The binder covers a surface of mixed structure on a cytosolic protein from Borreliaceae: a set of strands, the loops around them and an adjoining helical patch, with hydrophobic and charged side chains close together.

Target sequence: MQFYDLREVYFSIGGTQLHSGKLELTSEPTTRAVISSEDKGMPVISLRDPKTITYVFNIEVTLGSHDYILLTELSDEQFYNMDVRKEDKMLDLAFNDRIATKIISNYAIFTEEPSRSYSAEAEKVSFEIRAINCQKSKPNNS

The binder is a nanobody (VHH), starting from this sequence: AVQLQASGGGFVQPGGSLRLSCAASGFTFSDYYMGWFRQAPGKEREFVSAINPFHQVTYYADSVKGRFTISRDNSKNTVYLQMNSLRAEDTATYYCAATKGVFPSRAKNYDYWGQGTQVTVSS

Nothing here is measured at the bench: the structures and the changes in affinity are all computed predictions. Residues are numbered sequentially along each chain, not by an antibody scheme. Each mutant is made from the template, meaning the best nanobody design so far.

## F54→Y

F54→Y, in CDR2, lowers predicted affinity. The template's phenylalanine lies against target Y10 and G15, where a strand gives way to a loop. Tyrosine adds only a hydroxyl, which may be awkward to accommodate there, but the mutant cannot be placed reliably enough to tell.

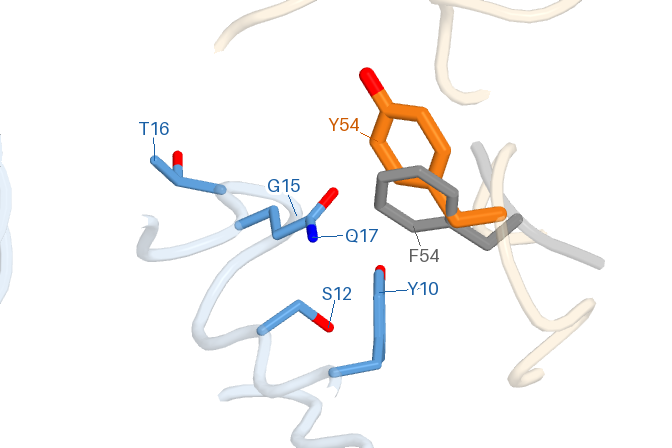
F54→Y beside target Y10, S12, G15, T16 and Q17, with the old side chain gray, the new one orange and target residues blue. In every panel, a dashed line is a polar contact in that particular model; the text follows the consensus of the predictions, so the two can differ.

## F54→I

With F54→I, predicted affinity is again lower, and the binding mode is uncertain. Isoleucine is hydrophobic but branched, and probably cannot reproduce the ring's fit against target Y10 and G15. The template keeps F54.

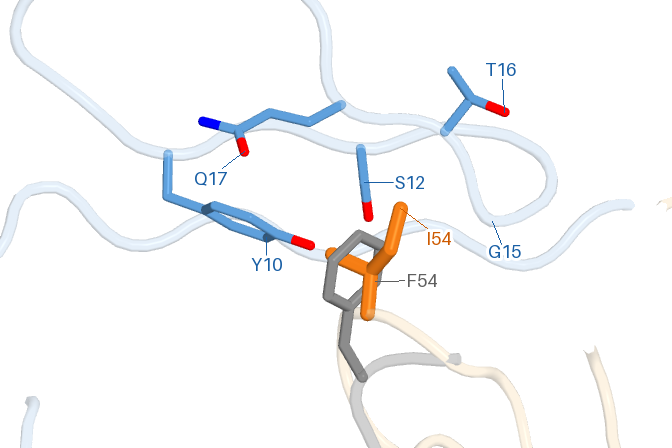
F54→I, overlaid on the template's pose, near target Y10, S12 and G15.

## F103→E + S105→N

The CDR3 pair F103→E + S105→N gives lower predicted affinity. F103 nestles among target E77, Q78, V84, K89 and L91, whereas S105 only grazes target D88. No dependable complex emerges for the mutant. Placing a carboxylate among hydrophobic side chains and near target E77 is a plausible cost, although the two mutations are not separated.

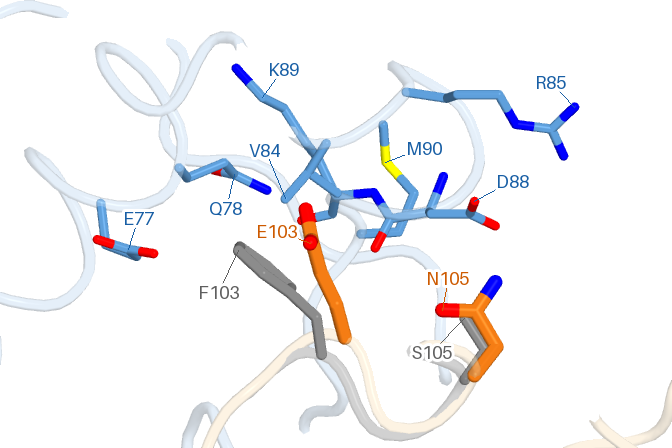
F103→E + S105→N, overlaid on the template's pose, with target E77, Q78, V84, D88 and K89.

## F103→R

F103→R on its own also lowers predicted affinity. Arginine could in principle pair with target E77, but the mutant has no trustworthy placement that would show this. The likely loss is the ring's nonpolar contact with target V84 and L91.

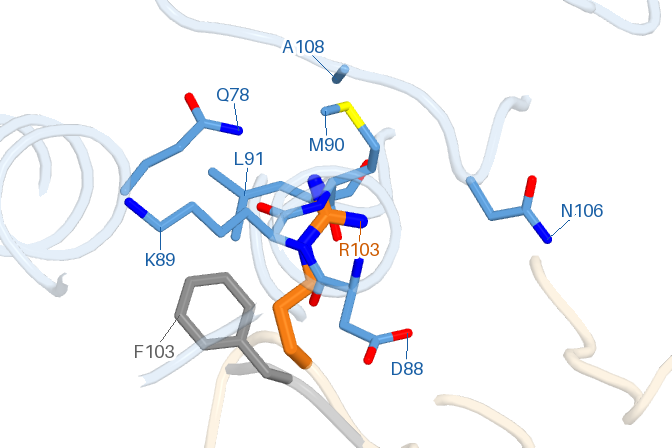
F103→R, superimposed on the template's pose, among target Q78, D88, K89 and L91.

## T58→S

Predicted affinity drops with T58→S in CDR2. T58 hydrogen-bonds to target N106 through its backbone, which serine shares, so the contacts do not explain the result, and the mutant's own geometry is uncertain. Threonine's branched side chain may help hold the local backbone in shape.

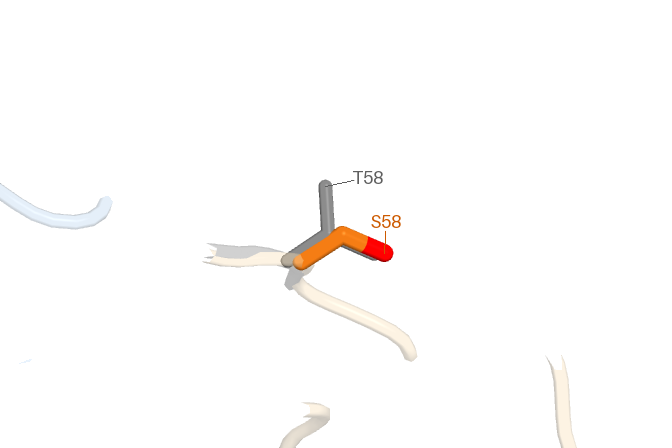
T58→S on the template's pose, with no target residue close enough to draw.

## F103→M

The F103→M mutant has lower predicted affinity than the template. Methionine preserves nonpolar character, yet no convincing fit replaces that of phenylalanine against target V84, K89 and L91. Taken with the arginine result, this suggests that the site favors a flat, rigid ring as well as hydrophobicity.

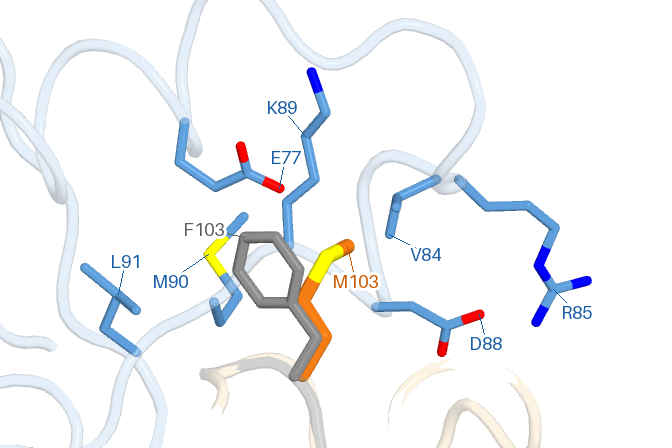
F103→M, laid onto the template's pose, near target E77, V84, K89 and L91.

## Y59→H

Y59→H, in CDR2, takes predicted affinity lower. The tyrosine hydrogen-bonds to both the side chain and the backbone of target D92, and rests against that residue and target N106. Histidine is shorter and may not reach the same partners, though its actual contacts remain unresolved.

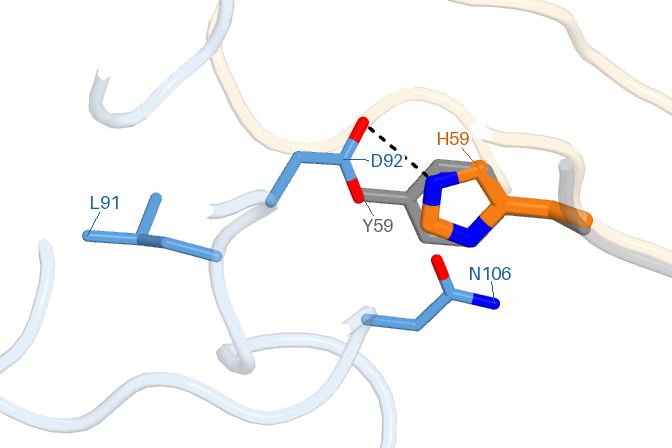
Y59→H beside target L91, D92 and N106.

## F54→D + Q56→I

Predicted affinity is higher with F54→D + Q56→I, and this CDR2 mutant becomes the template. At position 54, ring packing against target Y10 and G15 gives way to a hydrogen bond with Y10. Where Q56 only brushes target Y10, A94 and I104, isoleucine settles against them.

Both changes make chemical sense: aspartate can accept a bond from a tyrosine hydroxyl, and isoleucine covers a largely nonpolar patch on the strands. Neither is tested alone, so the gain belongs to the pair.

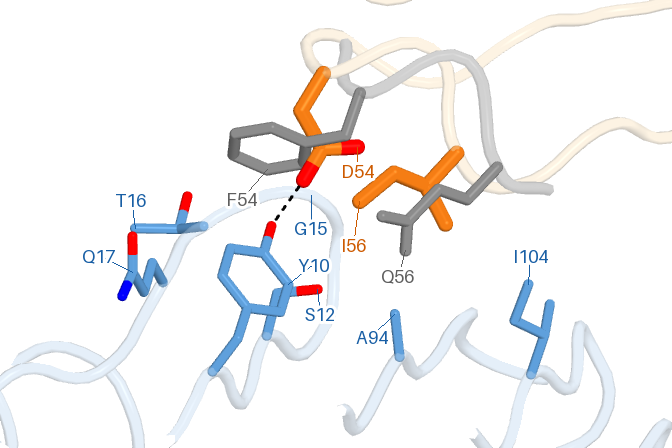
F54→D + Q56→I with target Y10, S12, G15, A94 and I104.

## D54→T + I56→P

D54→T + I56→P leaves predicted affinity far lower than the new template's. It replaces both the aspartate bonded to target Y10 and the isoleucine covering target Y10, A94 and I104, and no reliable arrangement results. Proline may also distort CDR2, but its share of the loss is unknown.

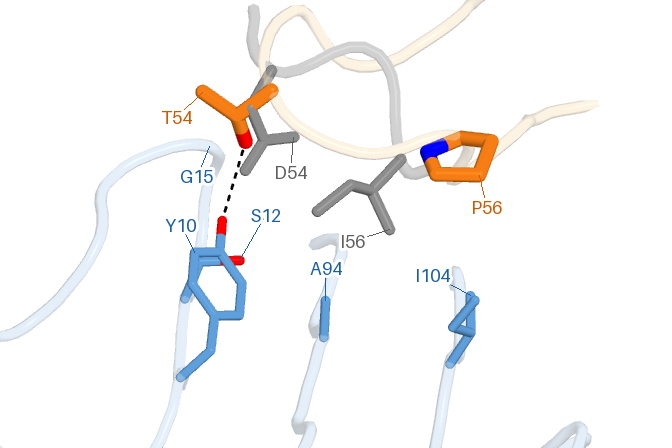
D54→T + I56→P near target Y10, S12, A94 and I104.

## D54→M + F103→D

Combining D54→M + F103→D lowers predicted affinity sharply. Methionine is a poor substitute for aspartate as a hydrogen-bond partner of target Y10, while D103 offers a short, charged group where a ring meets target V84 and L91. Either could be costly, and the modelled complex is too uncertain to distinguish them.

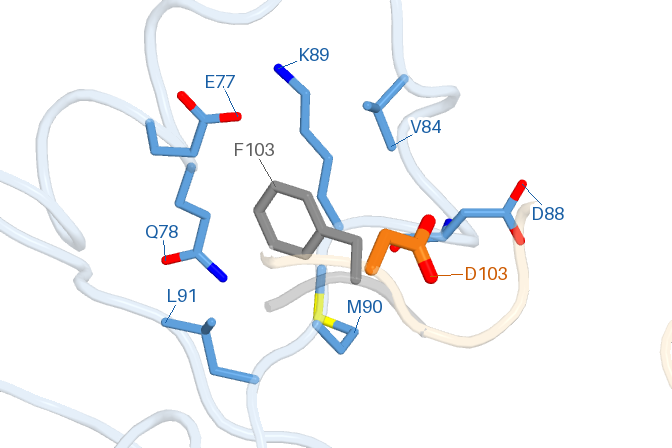
F103→D, overlaid on the template's pose, among target E77, V84, K89 and L91.

## V57→I

V57→I, in CDR2, gives much lower predicted affinity. Valine sits against target D92, I104 and N106, and isoleucine is only a methylene larger. So large an effect suggests there is little spare room, but without a credible structure for the mutant, crowding remains an inference.

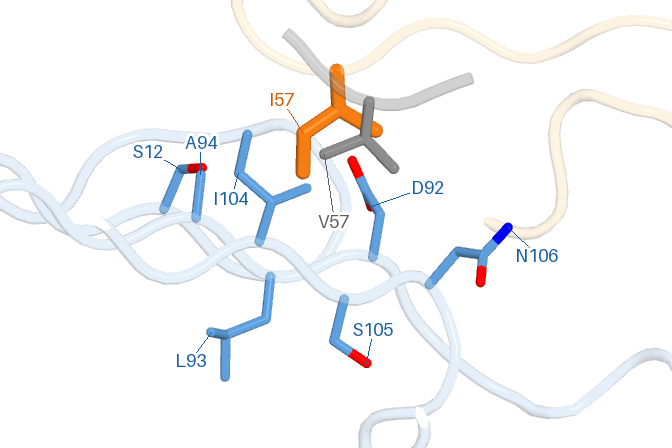
V57→I beside target D92, A94, I104 and N106.

## V57→W + F103→D

For V57→W + F103→D, predicted affinity is far lower, and the nanobody finds no well-defined position. Tryptophan may overfill valine's place by target D92 and I104, consistent with the isoleucine result. The simultaneous loss of the F103 ring from the helical patch prevents assigning the drop to either mutation.

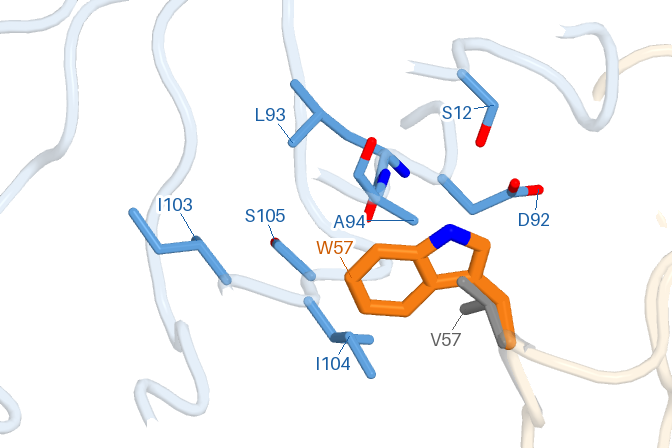
V57→W, superimposed on the template's pose, near target S12, D92, A94 and I104.

## S105→R

S105→R, in CDR3, raises predicted affinity and is carried forward. In the template, serine makes no lasting contact with the target. Arginine lies along target D88 and hydrogen-bonds to the backbone of target M90 and N106. Its length and its donor-rich tip probably let it reach carbonyls that serine cannot, and its positive charge suits an acidic neighbor.

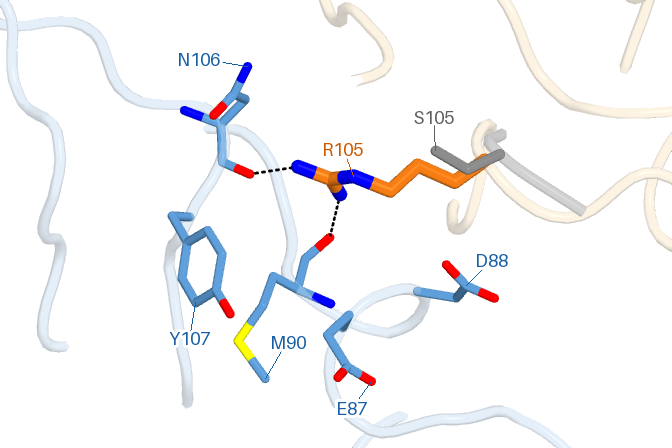
S105→R with target E87, D88, M90, N106 and Y107.

## T99→R + R105→G

Predicted affinity falls a long way with T99→R + R105→G, both in CDR3. T99 has no consistent partner on the target, whereas glycine at 105 removes the side chain that reaches target D88, M90 and N106. That removal is a likely cause, but a more flexible loop or the bulk of R99 could contribute, and the mutant's contacts cannot be read with confidence.

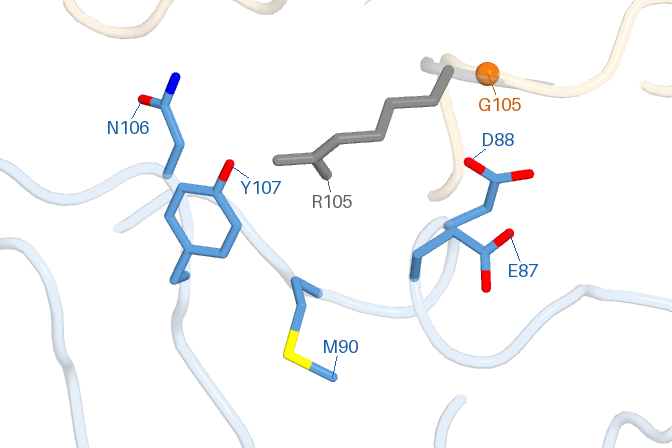
R105→G near target D88, M90 and N106.

## N109→Y

With N109→Y in CDR3, predicted affinity is higher, making this the template. Asparagine has no stable hold on the target. Tyrosine rests on target V84 and D88 and hydrogen-bonds to D88 and the backbone of target R85, so a ring with a polar tip appears well matched to this edge.

Other contacts shift too. Binder R106 leaves target V84 and the D83 backbone to lie against target R85, bringing like charges close. At target G15, binder N52 gains packing while binder Y33 loses a backbone hydrogen bond.

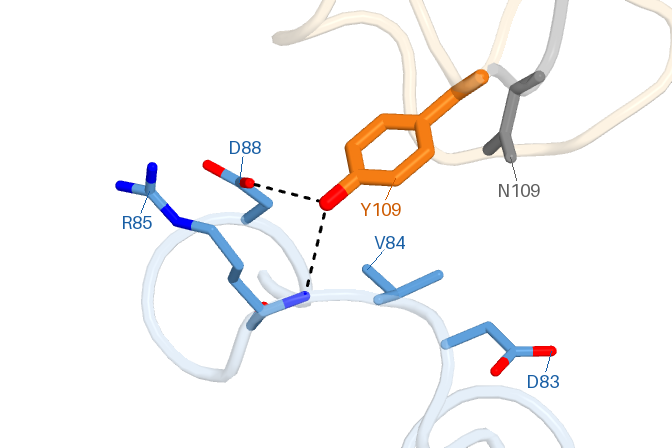
N109→Y beside target D83, V84, R85 and D88.

## R105→Y

R105→Y makes predicted affinity much lower, with no secure placement on the target. Tyrosine is large but uncharged, and presumably cannot bridge the backbones of target M90 and N106 as arginine does. Bulk alone seems insufficient beside target D88.

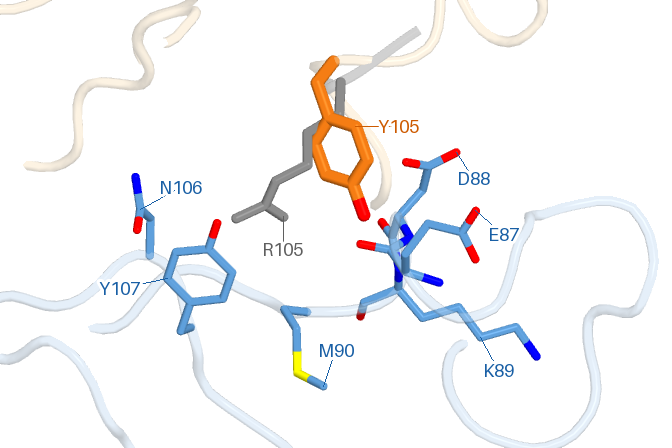
R105→Y, laid onto the template's pose, among target D88, M90, N106 and Y107.

## Y59→F + Y109→L

The double mutant Y59→F + Y109→L has lower predicted affinity. F59 still lies against target D92 and N106 but lacks the hydroxyl that bonds to D92. L109 merely skims target V84, giving up tyrosine's hydrogen bonds to target R85 and D88.

Elsewhere, binder N52 loses its packing against target G15 and D92, and binder D54 its bond to target S12. Binder Y33 regains its bond to the target G15 backbone, and binder F103 its contact with target Q78. The lost polar contacts plausibly matter, but neither mutation is isolated.

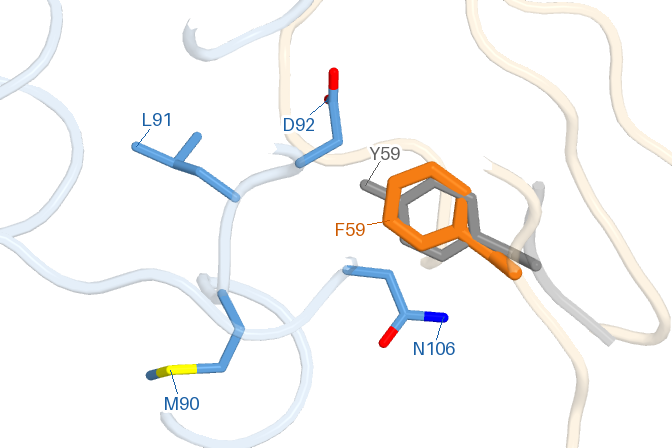
Y59→F with target M90, L91, D92 and N106.

## I56→Y + Y59→N

I56→Y + Y59→N brings a far lower predicted affinity. Y56 makes no sustained contact, leaving the patch of target Y10, A94 and I104 without isoleucine's packing, perhaps because the ring is too large to fit. N59 still hydrogen-bonds to target D92 and touches target N106, but no longer packs against D92.

Binder Y33 also loses its bond to the target G14 backbone, and binder N52 its packing with target G15 and D92. Keeping a hydrogen bond at position 59 is evidently not enough to offset these combined losses.

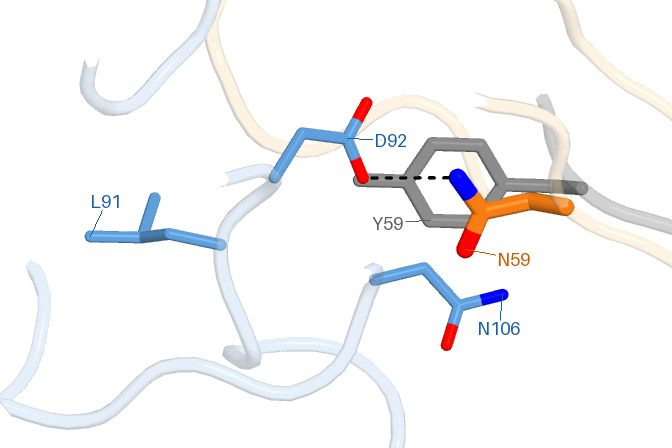
Y59→N beside target L91, D92 and N106.

## The resulting design and the target's preferences

The best design carries F54→D + Q56→I + S105→R + N109→Y, and its predicted affinity is far higher than that of the start, with a confidently modelled interface.

Its sequence: AVQLQASGGGFVQPGGSLRLSCAASGFTFSDYYMGWFRQAPGKEREFVSAINPDHIVTYYADSVKGRFTISRDNSKNTVYLQMNSLRAEDTATYYCAATKGVFPRRAKYYDYWGQGTQVTVSS

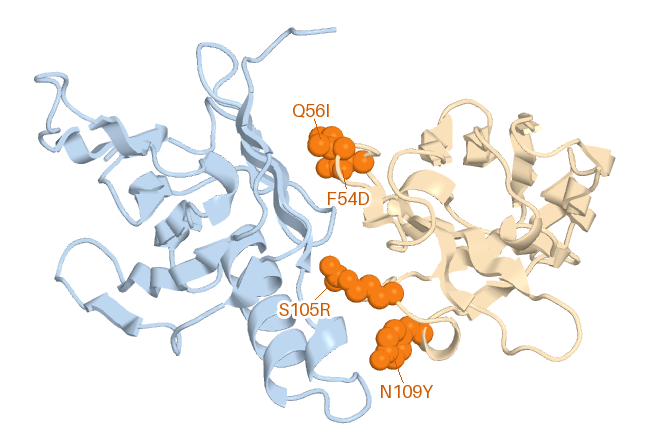
The whole final complex, with the target pale blue, the binder pale orange and the side chains that differ from the start as orange spheres.

On the strands, the predictions favor hydrogen bonds placed beside closely fitted hydrophobic groups. Target D92 is the polar hub, bonded by binder Y33, N52 and Y59. Of these only Y59 is varied, and every mutant replacing it has lower predicted affinity. Binder D54, bonded to target Y10 and S12, is favored as a pair with I56, which covers target Y10, A94 and I104. Binder position 57 does best with valine and position 58 with threonine.

On the helical side, the predictions favor a phenylalanine at binder position 103 against target V84 and L91, next to the unvaried binder V102 on target L74 and L91. Around target D88, they favor long side chains that both pack and donate hydrogen bonds to the target backbone: arginine at 105 and tyrosine at 109, each supported by a single mutation.

The binder changes to avoid, on these predictions, are charged or flexible replacements for F103, extra bulk at 57, and loss of the arginine at 105. Proline or tyrosine at 56 and leucine at 109 also look unfavorable, though that evidence comes only from double mutants. Even conservative swaps deserve caution across positions 57 to 59, where the target appears to want an exact fit.